Researcher: The target is a Blue (type 1) copper domain-containing protein from Flavobacteriales, and the binder is a 79-residue minibinder. These are the sequences, each numbered from its first residue.
Target: MKINHLMKIKTIPLFLMLLLMSCKNEPAKERFSYERVQENENKTVNNEQTVIVLNSNDLMLFDKTSLSAKAGKNIRLVLNHTGKIGKEFMGHNFVLLKKDVDVDDFAMLALDFKENEYIPENNDFIVHTKMLGGGESDTINFTIEEPGNYTYVCTFPGHYQIMQGILTIE
Starting binder: PSEEEIEEEEEELEDAMERNIELQEQQLEKIERRQRRRLGGEEREEFDEKIESRRSFFREMKEGFAEEIRKILEEELEE

Backbone model:
């Protein structure tokens, strides 16, 4: 009785969910349809530009640890800090290292550069964002010609150990 | 937000604070292990002073971090 009642009723909710997707309609249907196709834009790297959105938060996390882009094409990277804690205590940046740079050595050196937002004054990074506090964002544009795997990291003290990932250039 | 949601947020932020401080100490310890033994004399003394200054700064940061959390949560309660 309960399962049979729930299955009939629950089947209707599943069918209604599909109908909701069908009920995106005239006259605004095309806008919603195009917004649903947004999924392709977010997942698809095109030959002219790759847009990457990377989030960070008050729990000391990046939302992604694997990114990808095409060699020779512009990369537009947006870093967001979705938290509330100021950069003095929970700062986040995105620092993209050159190929074969030791992340431990880089992050240890970065501690000497508090007055430069923890960016070493050397040639071991390709690009970096500003150091962000909660609610802030920064956008950088860059191009990488050589395919390969490139480490990115947050250099705020202590963060590199869990806040790092790989940008794969193909 | 409910009182339960605020208490849960406080715990998460305090846990993140404690994890942040622990990772900062681990980073300093790694620096000491890898770099100190290559130094001697005055260079080692200067290194030790720098490390201690950073430890002191991180302890001060922990206190500021805790105060920041309180301010954020108080602001949320006033809303």
């Amino acid at each position: 009785m309960k399962i049979n009642h729930l299955m009939k009723i629950k089947t209707i909710p599943l069918f209604l969910m599909l109908l909701l997707m069908s009920c995106k309609n005239e006259p605004a249907k095309e806008r919603f349809s195009y917004e649903r196709v947004q999924e392709n834009e977010n997942k698809t790297v095109n030959n002219e530009q790759t847009v990457i959105v990377l989030n960070s938060n008050d729990l000391m996390l990046f939302d992604k640890t694997s990114l990808s882009a095409k060699a020779g094409k512009n990369i537009r990277l947006v870093l967001n800090h979705t938290g509330k804690i100021g950069k003095e205590f929970m700062g986040h940046n995105f620092v993209l290292l050159k190929k074969d740079v030791d992340v431990d050595d880089f992050a240890m050196l970065a501690l000497d550069f508090k007055e430069n937002e923890y960016i070493p004054e050397n040639n071991d990074f390709i690009v970096h964002t500003k150091m962000l506090g909660g609610g802030e964002s920064d956008t950088i544009n860059f191009t990488i010609e050589e395919p390969g795997n490139y480490t990115y990291v947050c250099t705020f003290p202590g963060h590199y150990q869990i806040m790092q990932g790989i940008l794969t250039i193909e | 937000p409910s009182e339960e949601e605020i208490e849960e947020e406080e715990e998460e932020l305090e846990d993140a604070m404690e994890r942040n401080i622990e990772l900062q100490e681990q980073q300093l310890e790694k620096i000491e292990r890898r770099q100190r033994r290559r130094l001697g004399g005055e260079e080692r003394e200067e290194f030790d002073e720098k490390i201690e200054s950073r430890r002191s700064f991180f302890r001060e940061m922990k206190e500021g971090f805790a105060e920041e959390i309180r301010k954020i949560l108080e602001e949320e309660l006033e809303e």
How does the starting design sit?

Modeller: It lays two helices against the target. In helix 1, Leu13, Ala16 and Arg19 follow the target's Asp58-Leu59-Met60 loop. Asn20 hydrogen-bonds to His159 and the backbone of Phe89, Leu23 fills a pocket of Met60, Gly158, Gln161 and Ile162, and Gln27 reaches the backbone of Ala107 and Gly158. Further along, Lys30 and Arg34 pair with Asp104 and Asp105. In helix 2, Lys50 and Arg54 pair with Asp112, Phe58 rests on Pro157, Phe65 meets Ile85, Phe89 and Met90, and Glu76 pairs with Lys84. All of this, structures and binding outcomes alike, comes out of a model; none of it is a laboratory measurement.

Researcher: How does the Asn20Gln + Arg54Phe + Glu76Asp candidate stack up against the best design so far on predicted binding?

Modeller: Roughly level, by prediction, so the starting design stays. Gln20 touches Met60 and Leu61 but loses Asn20's hydrogen bonds to His159 and the Phe89 backbone. Phe54 gives up Arg54's salt bridge with Asp112 and settles among Met108, Leu111, Gly158 and Tyr160. Asp76 keeps the salt bridge with Lys84. The binder also docks differently, so the comparison is loose; perhaps the new greasy contacts offset the lost polar ones.

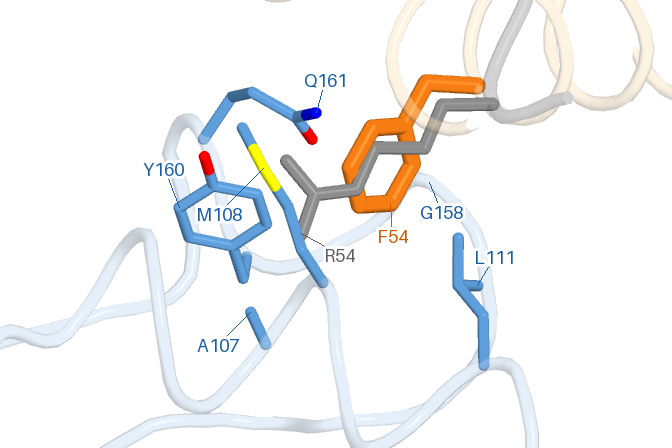
Arg54Phe near target residues Met108, Leu111, Gly158 and Tyr160, with the old side chain gray, the new one orange and the target blue. In every panel, a dashed line is a polar contact in that particular model; the text counts only contacts that most of the models share.

Researcher: Is the Asn20Phe + Gly64Trp candidate a stronger or weaker predicted binder than the best design so far?

Modeller: Much weaker, by prediction, and the starting design stays. Phe20 lies against Met60, Gly158 and His159, without Asn20's hydrogen bonds. On helix 2, Gly64 only grazes Phe89, while Trp64 presses on Ile85 and Phe89. The binder shifts, and Leu23 loses Met60 and Gly158. A likely factor is that phenylalanine's side chain cannot hydrogen-bond as asparagine's does, though the two mutations can't be separated.

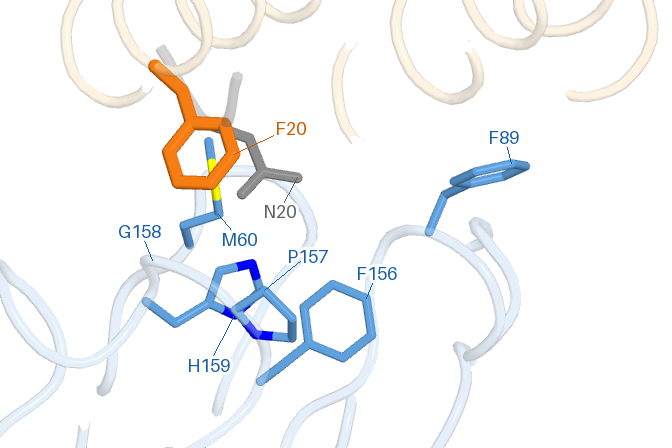
Asn20Phe beside target residues Met60, Phe89, Gly158 and His159.

Researcher: Give a verdict on Leu28Gln + Arg54Lys + Phe58Arg: tighter, looser or the same predicted binding?

Modeller: Far looser, by prediction; the starting design remains the best. Position 28, on helix 1, grazes Leu111 before and after. On helix 2, Lys54 holds none of Arg54's contacts with Leu111 and Asp112, and Arg58 has no lasting contact where Phe58 rested on Pro157. Nearby, Lys30 loses its salt bridge with Asp104. Replacing a greasy aromatic with a charged side chain at 58 plausibly hurts, but the mutations arrive together.

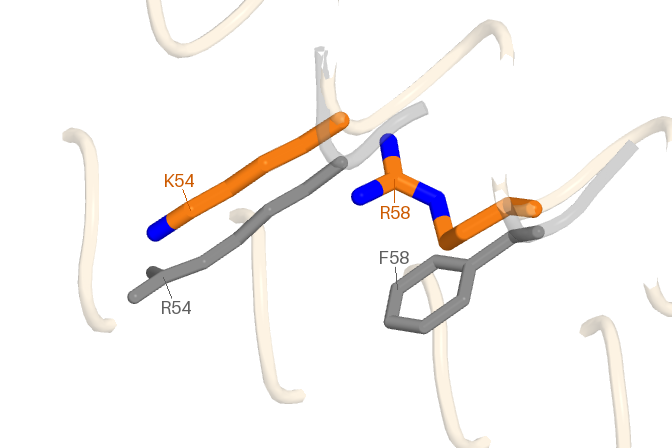
Arg54Lys and Phe58Arg, with no target residue close enough to be drawn.

Researcher: Is Leu13Asn + Gln27Leu good or bad news for predicted binding?

Modeller: Bad news: predicted binding falls a long way, and the starting design stays. Both positions are on helix 1. Leu13 rests on Asp58, whereas Asn13 only skims Asp58, Leu59 and Ile85. Leu27 keeps Leu111 and Tyr160 and adds Met108, but loses Gln27's hydrogen bonds to the backbone of Ala107 and Gly158. Asn20's hydrogen bonds vanish too. Leucine's side chain cannot replace the polar contacts glutamine makes, which may be part of the cost.

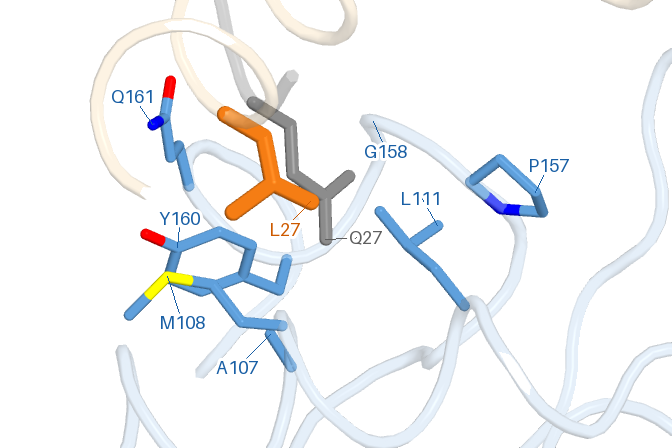
Gln27Leu among target residues Ala107, Met108, Leu111, Gly158 and Tyr160.

Researcher: Does Leu23Met + Gln27Ser + Arg54Lys improve or worsen predicted binding to the target?

Modeller: It worsens it badly, by prediction, so the starting design is kept. Met23 still touches Gln161 and Ile162 but leaves Met60 and Gly158, and the backbone hydrogen bond from position 23 to Gln161 goes. Ser27 hydrogen-bonds to Tyr160 and Gln161 instead of the backbone of Ala107 and Gly158. Lys54 keeps the salt bridge with Asp112, so losing that charge pair can't be the explanation here. Serine's shorter reach at 27 may matter, but nothing isolates it.

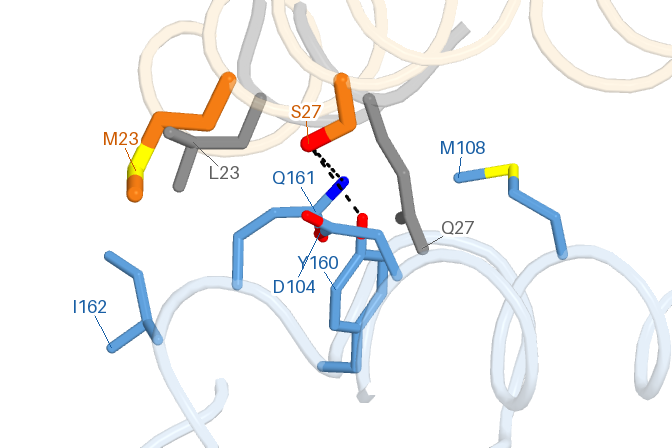
Leu23Met and Gln27Ser near target residues Tyr160, Gln161 and Ile162.

Researcher: How does the Leu23Asp + Glu68Gln candidate compare with the best design so far on predicted binding?

Modeller: Far behind it, by prediction; the starting design stays. In that design Leu23 fills its pocket on helix 1, and Glu68, on helix 2, touches Phe89 and hydrogen-bonds to the backbone of Gly86. The model doesn't settle on a reliable placement for this candidate, so its new contacts can't be read. A charged aspartate is an unlikely fit beside Met60 and Ile162, which may explain much of the drop.

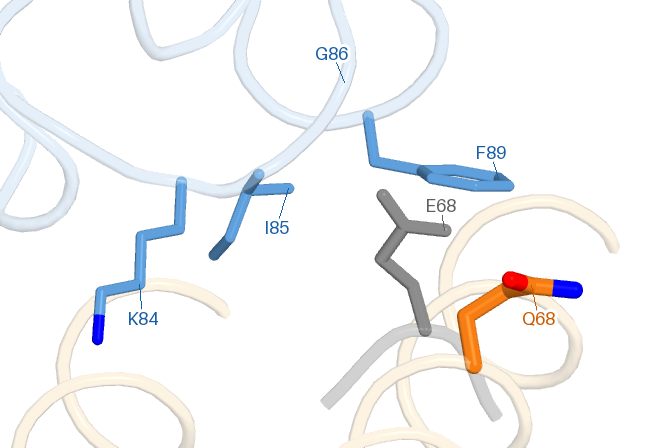
Glu68Gln, laid onto the earlier design's pose, near target residues Lys84, Ile85, Gly86 and Phe89.

Researcher: Is the Glu12Met + Phe65Met candidate a stronger or weaker predicted binder than the best design so far?

Modeller: Stronger, by prediction, and it becomes the best design so far. Glu12, near the start of helix 1, only brushes Leu59; Met12 settles against it. On helix 2, Met65 keeps Phe89 but drops Phe65's contacts with Ile85 and Met90, while Ile69 picks up Ile85. Asn20 loses its hydrogen bond to the Phe89 backbone yet keeps His159. Trading a charge for a greasy side chain beside Leu59 is a plausible gain, though the pair can't be split.

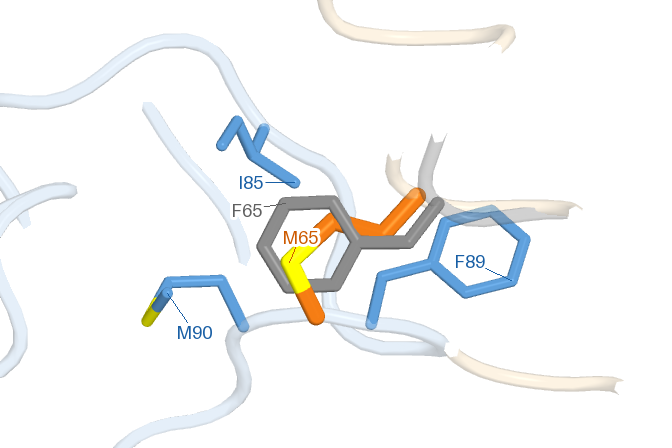
Phe65Met beside target residues Ile85, Phe89 and Met90.

Researcher: Give a verdict on Arg54Leu + Ser56Ala + Phe57Glu: tighter, looser or the same predicted binding?

Modeller: About the same, by prediction, so the Met12, Met65 design stays. All three positions are on helix 2. Leu54 loses the salt bridge with Asp112 and just skims Leu111. Position 56 has no lasting contact either way. Glu57 stays against Lys114, as Phe57 was, and adds a salt bridge to it. That new charge pair may compensate for the one lost at 54.

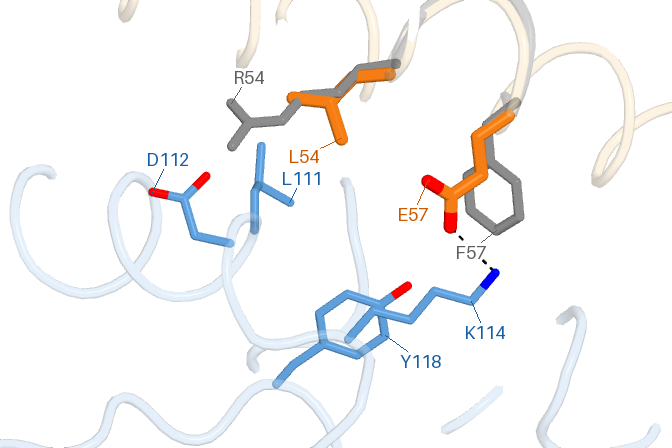
Arg54Leu and Phe57Glu near target residues Leu111, Asp112 and Lys114.

Researcher: Is Gln35Tyr + Arg54Leu good or bad news for predicted binding?

Modeller: Bad news: predicted binding drops, and the Met12, Met65 design stays. Gln35, at the far end of helix 1, has no lasting contact; Tyr35 lies against Asp104, Asp105 and Met108 and hydrogen-bonds to Asp105. Leu54 touches Leu111 and Pro157 but gives up the salt bridge with Asp112. The binder shifts, and Met12 comes off Leu59 while Arg19 comes off Met60 and Ile162. Those losses at the other end of the helix may outweigh what Tyr35 adds.

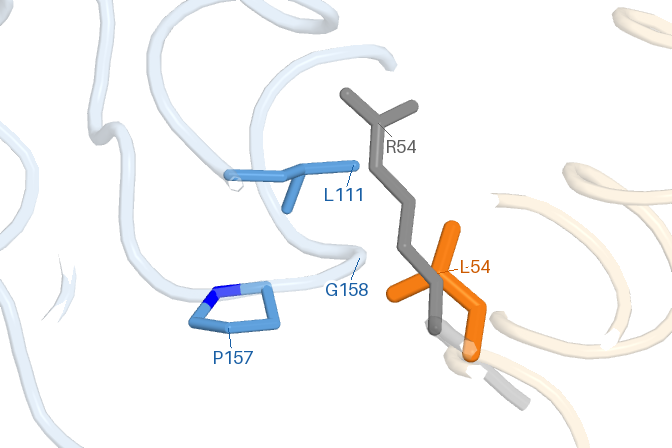
Arg54Leu near target residues Leu111, Pro157 and Gly158.

Researcher: Does Leu28Ile + Ile69Leu improve or worsen predicted binding to the target?

Modeller: It worsens it, by prediction, so the best design so far is unchanged. Leu28 only grazes Leu111, and Ile28 loses even that. On helix 2, Ile69 sits against Ile85, but Leu69 finds no lasting contact. Met12 also comes away from Leu59. Leucine is as greasy as isoleucine, so the side chain's shape may be what matters at 69; the contacts alone don't prove it.

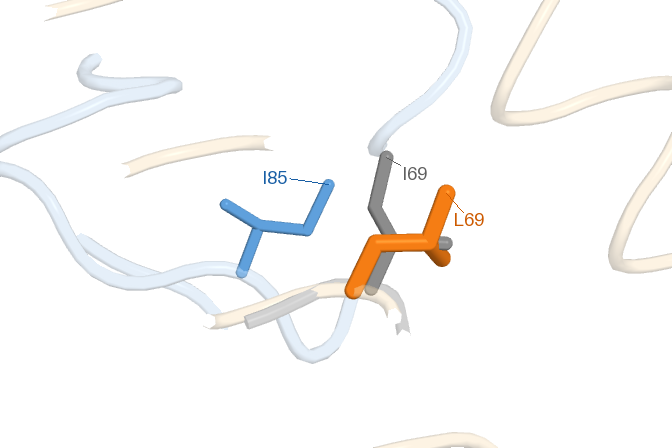
Ile69Leu beside target residue Ile85.

Researcher: How does the Ile31Leu + Arg54Ile + Glu76Val candidate stack up against the best design so far on predicted binding?

Modeller: Far behind it, by prediction, and the Met12, Met65 design holds. Ile31, on helix 1, rests on Met108; Leu31 ends up by Asp104, Tyr160 and Gln161. On helix 2, Ile54 touches Met108 and Leu111 without the salt bridge to Asp112, and Val76 swaps the salt bridge with Lys84 for a contact with Lys10. The whole binder docks differently. Losing charge pairs at 54 and 76 together may contribute.

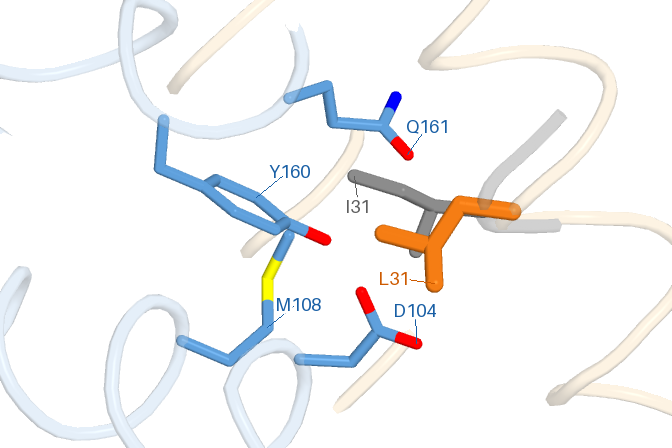
Ile31Leu near target residues Asp104, Met108, Tyr160 and Gln161.

Researcher: Is the Asn20Gln + Lys30Ala + Gln35Tyr candidate a stronger or weaker predicted binder than the best design so far?

Modeller: Stronger, by prediction, so it takes over as the best design so far. All three positions are on helix 1. Gln20 keeps Met60 and the hydrogen bond to His159, and adds contact with His159 and a hydrogen bond to the Phe89 backbone. Ala30 keeps Met108 but gives up Lys30's salt bridge with Asp104. Tyr35 only skims Asp105 and Met108. Phe58 gains Leu111. Gln20's extra polar contact is a plausible help, but no candidate tests it alone.

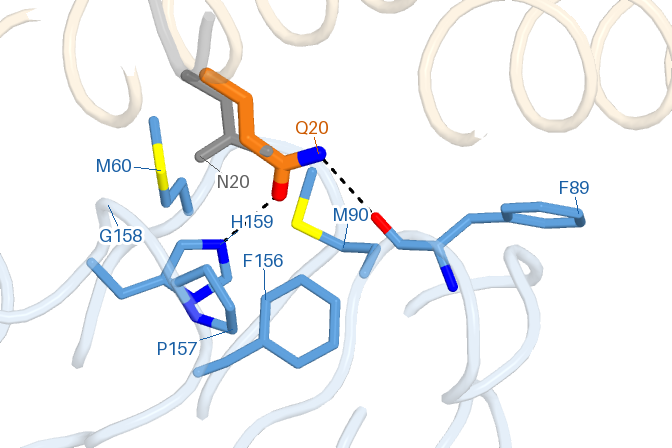
Asn20Gln near target residues Met60, Phe89 and His159.

Researcher: Give a verdict on Arg19Glu + Phe58Leu: tighter, looser or the same predicted binding?

Modeller: Far looser, by prediction; the Gln20, Ala30, Tyr35 design stays. Glu19 still touches Met60, as Arg19 does. Leu58 has no lasting contact, where Phe58 rests on Leu111 and Pro157. Leu13 leaves Asp58, Ala16 leaves Leu59, and Leu23's backbone hydrogen bond to Gln161 disappears. Leucine is smaller than phenylalanine and lacks its aromatic ring, which may be why it fails to hold that spot.

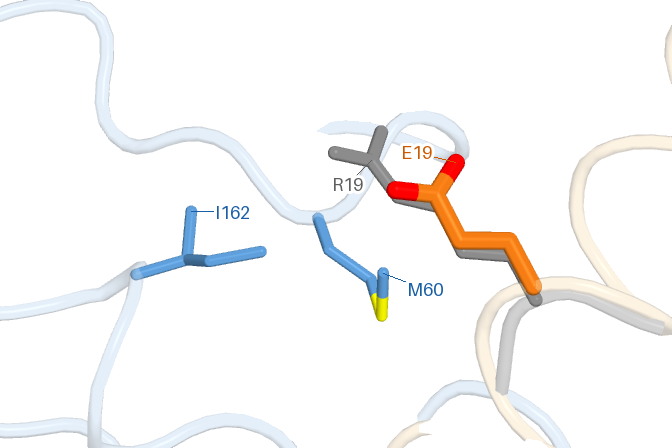
Arg19Glu near target residues Met60 and Ile162.

Researcher: Is Asp15Gly + Gln20Asn + Gln27Glu good or bad news for predicted binding?

Modeller: Bad news: predicted binding falls, and the best design so far is kept. Position 15 has no lasting contact before or after. Asn20 keeps Met60 and the hydrogen bond to His159 but loses the one to the Phe89 backbone. Glu27 keeps Leu111, Tyr160 and the Gly158 backbone but loses the Ala107 backbone. Leu23 also lets go of Gln161. The thinner polar network at 20 and 27 may account for the drop, with no way to divide the blame.

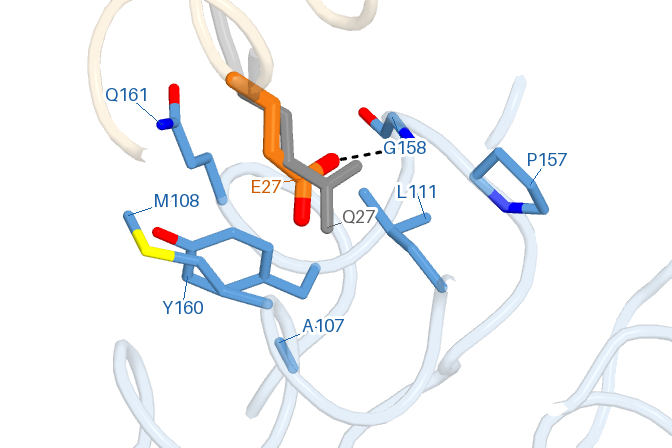
Gln27Glu among target residues Ala107, Leu111, Gly158 and Tyr160.

Researcher: Does Leu23Thr + Gln24Tyr + Met65Ile improve or worsen predicted binding to the target?

Modeller: It worsens it badly, by prediction, so the best design so far stands. Thr23 touches Gly158 and hydrogen-bonds to its backbone, but abandons Met60, Gln161 and Ile162. Tyr24 lies against Leu111, Pro157 and Gly158, without Gln24's hydrogen bond to the Pro157 backbone. Ile65 keeps Phe89. Phe58 loses Leu111 and Pro157. Threonine is smaller and more polar than leucine, so it probably fills the pocket at 23 poorly.

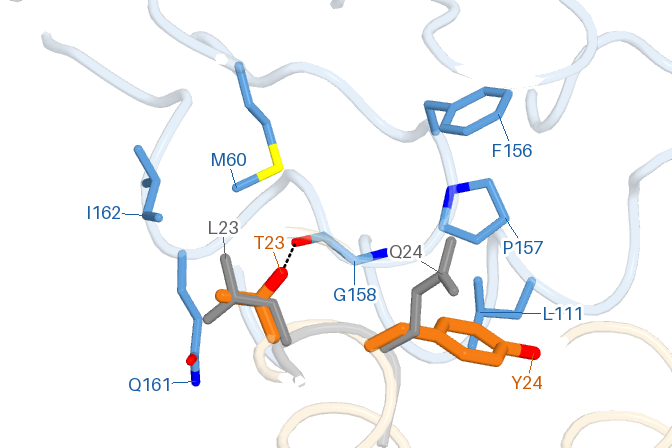
Leu23Thr and Gln24Tyr near target residues Met60, Leu111, Pro157, Gly158, Gln161 and Ile162.

Researcher: Which design is the best overall?

Modeller: The one carrying Glu12Met, Phe65Met, Asn20Gln, Lys30Ala and Gln35Tyr, which is predicted to bind better than the start.
Final binder: PSEEEIEEEEEMLEDAMERQIELQEQQLEAIERRYRRRLGGEEREEFDEKIESRRSFFREMKEGMAEEIRKILEEELEE

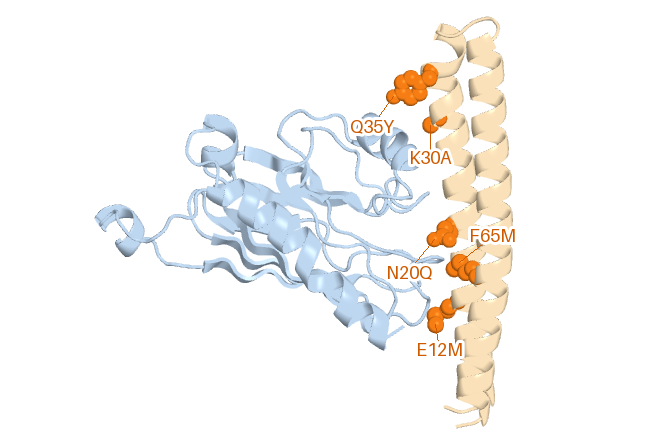
The whole final complex, target pale blue and binder pale orange, with the side chains that differ from the start as orange spheres.

Researcher: So what does this target want from a binder?

Modeller: The predictions favor a greasy leucine at 23, in the pocket of Met60, Gly158, Gln161 and Ile162; methionine, aspartate and threonine there all appear in candidates that fall far behind. They favor glutamine at 27, reaching the backbone of Ala107 and Gly158, since leucine, serine and glutamate all come with losses. They favor phenylalanine at 58 against Pro157, over arginine or leucine. Each of those mutations has company, so the pattern is suggestive rather than proven.

Position 20 suits a polar side chain that can reach His159 and the Phe89 backbone; glutamine is in the best design, but in another candidate it misses both. Methionine at 12 and 65 suits Leu59 and Phe89, and isoleucine at 69 suits Ile85. Acidic side chains at 76 match Lys84.

Position 54 is more forgiving: phenylalanine and leucine each appear in a candidate that comes out level, despite losing the salt bridge with Asp112. Nor is every charge pair essential, since the best design does without Lys30's. What the predictions advise against is putting charge into the greasy contacts at 23 and 58, or giving up the hydrogen bonds at 27 for extra grease.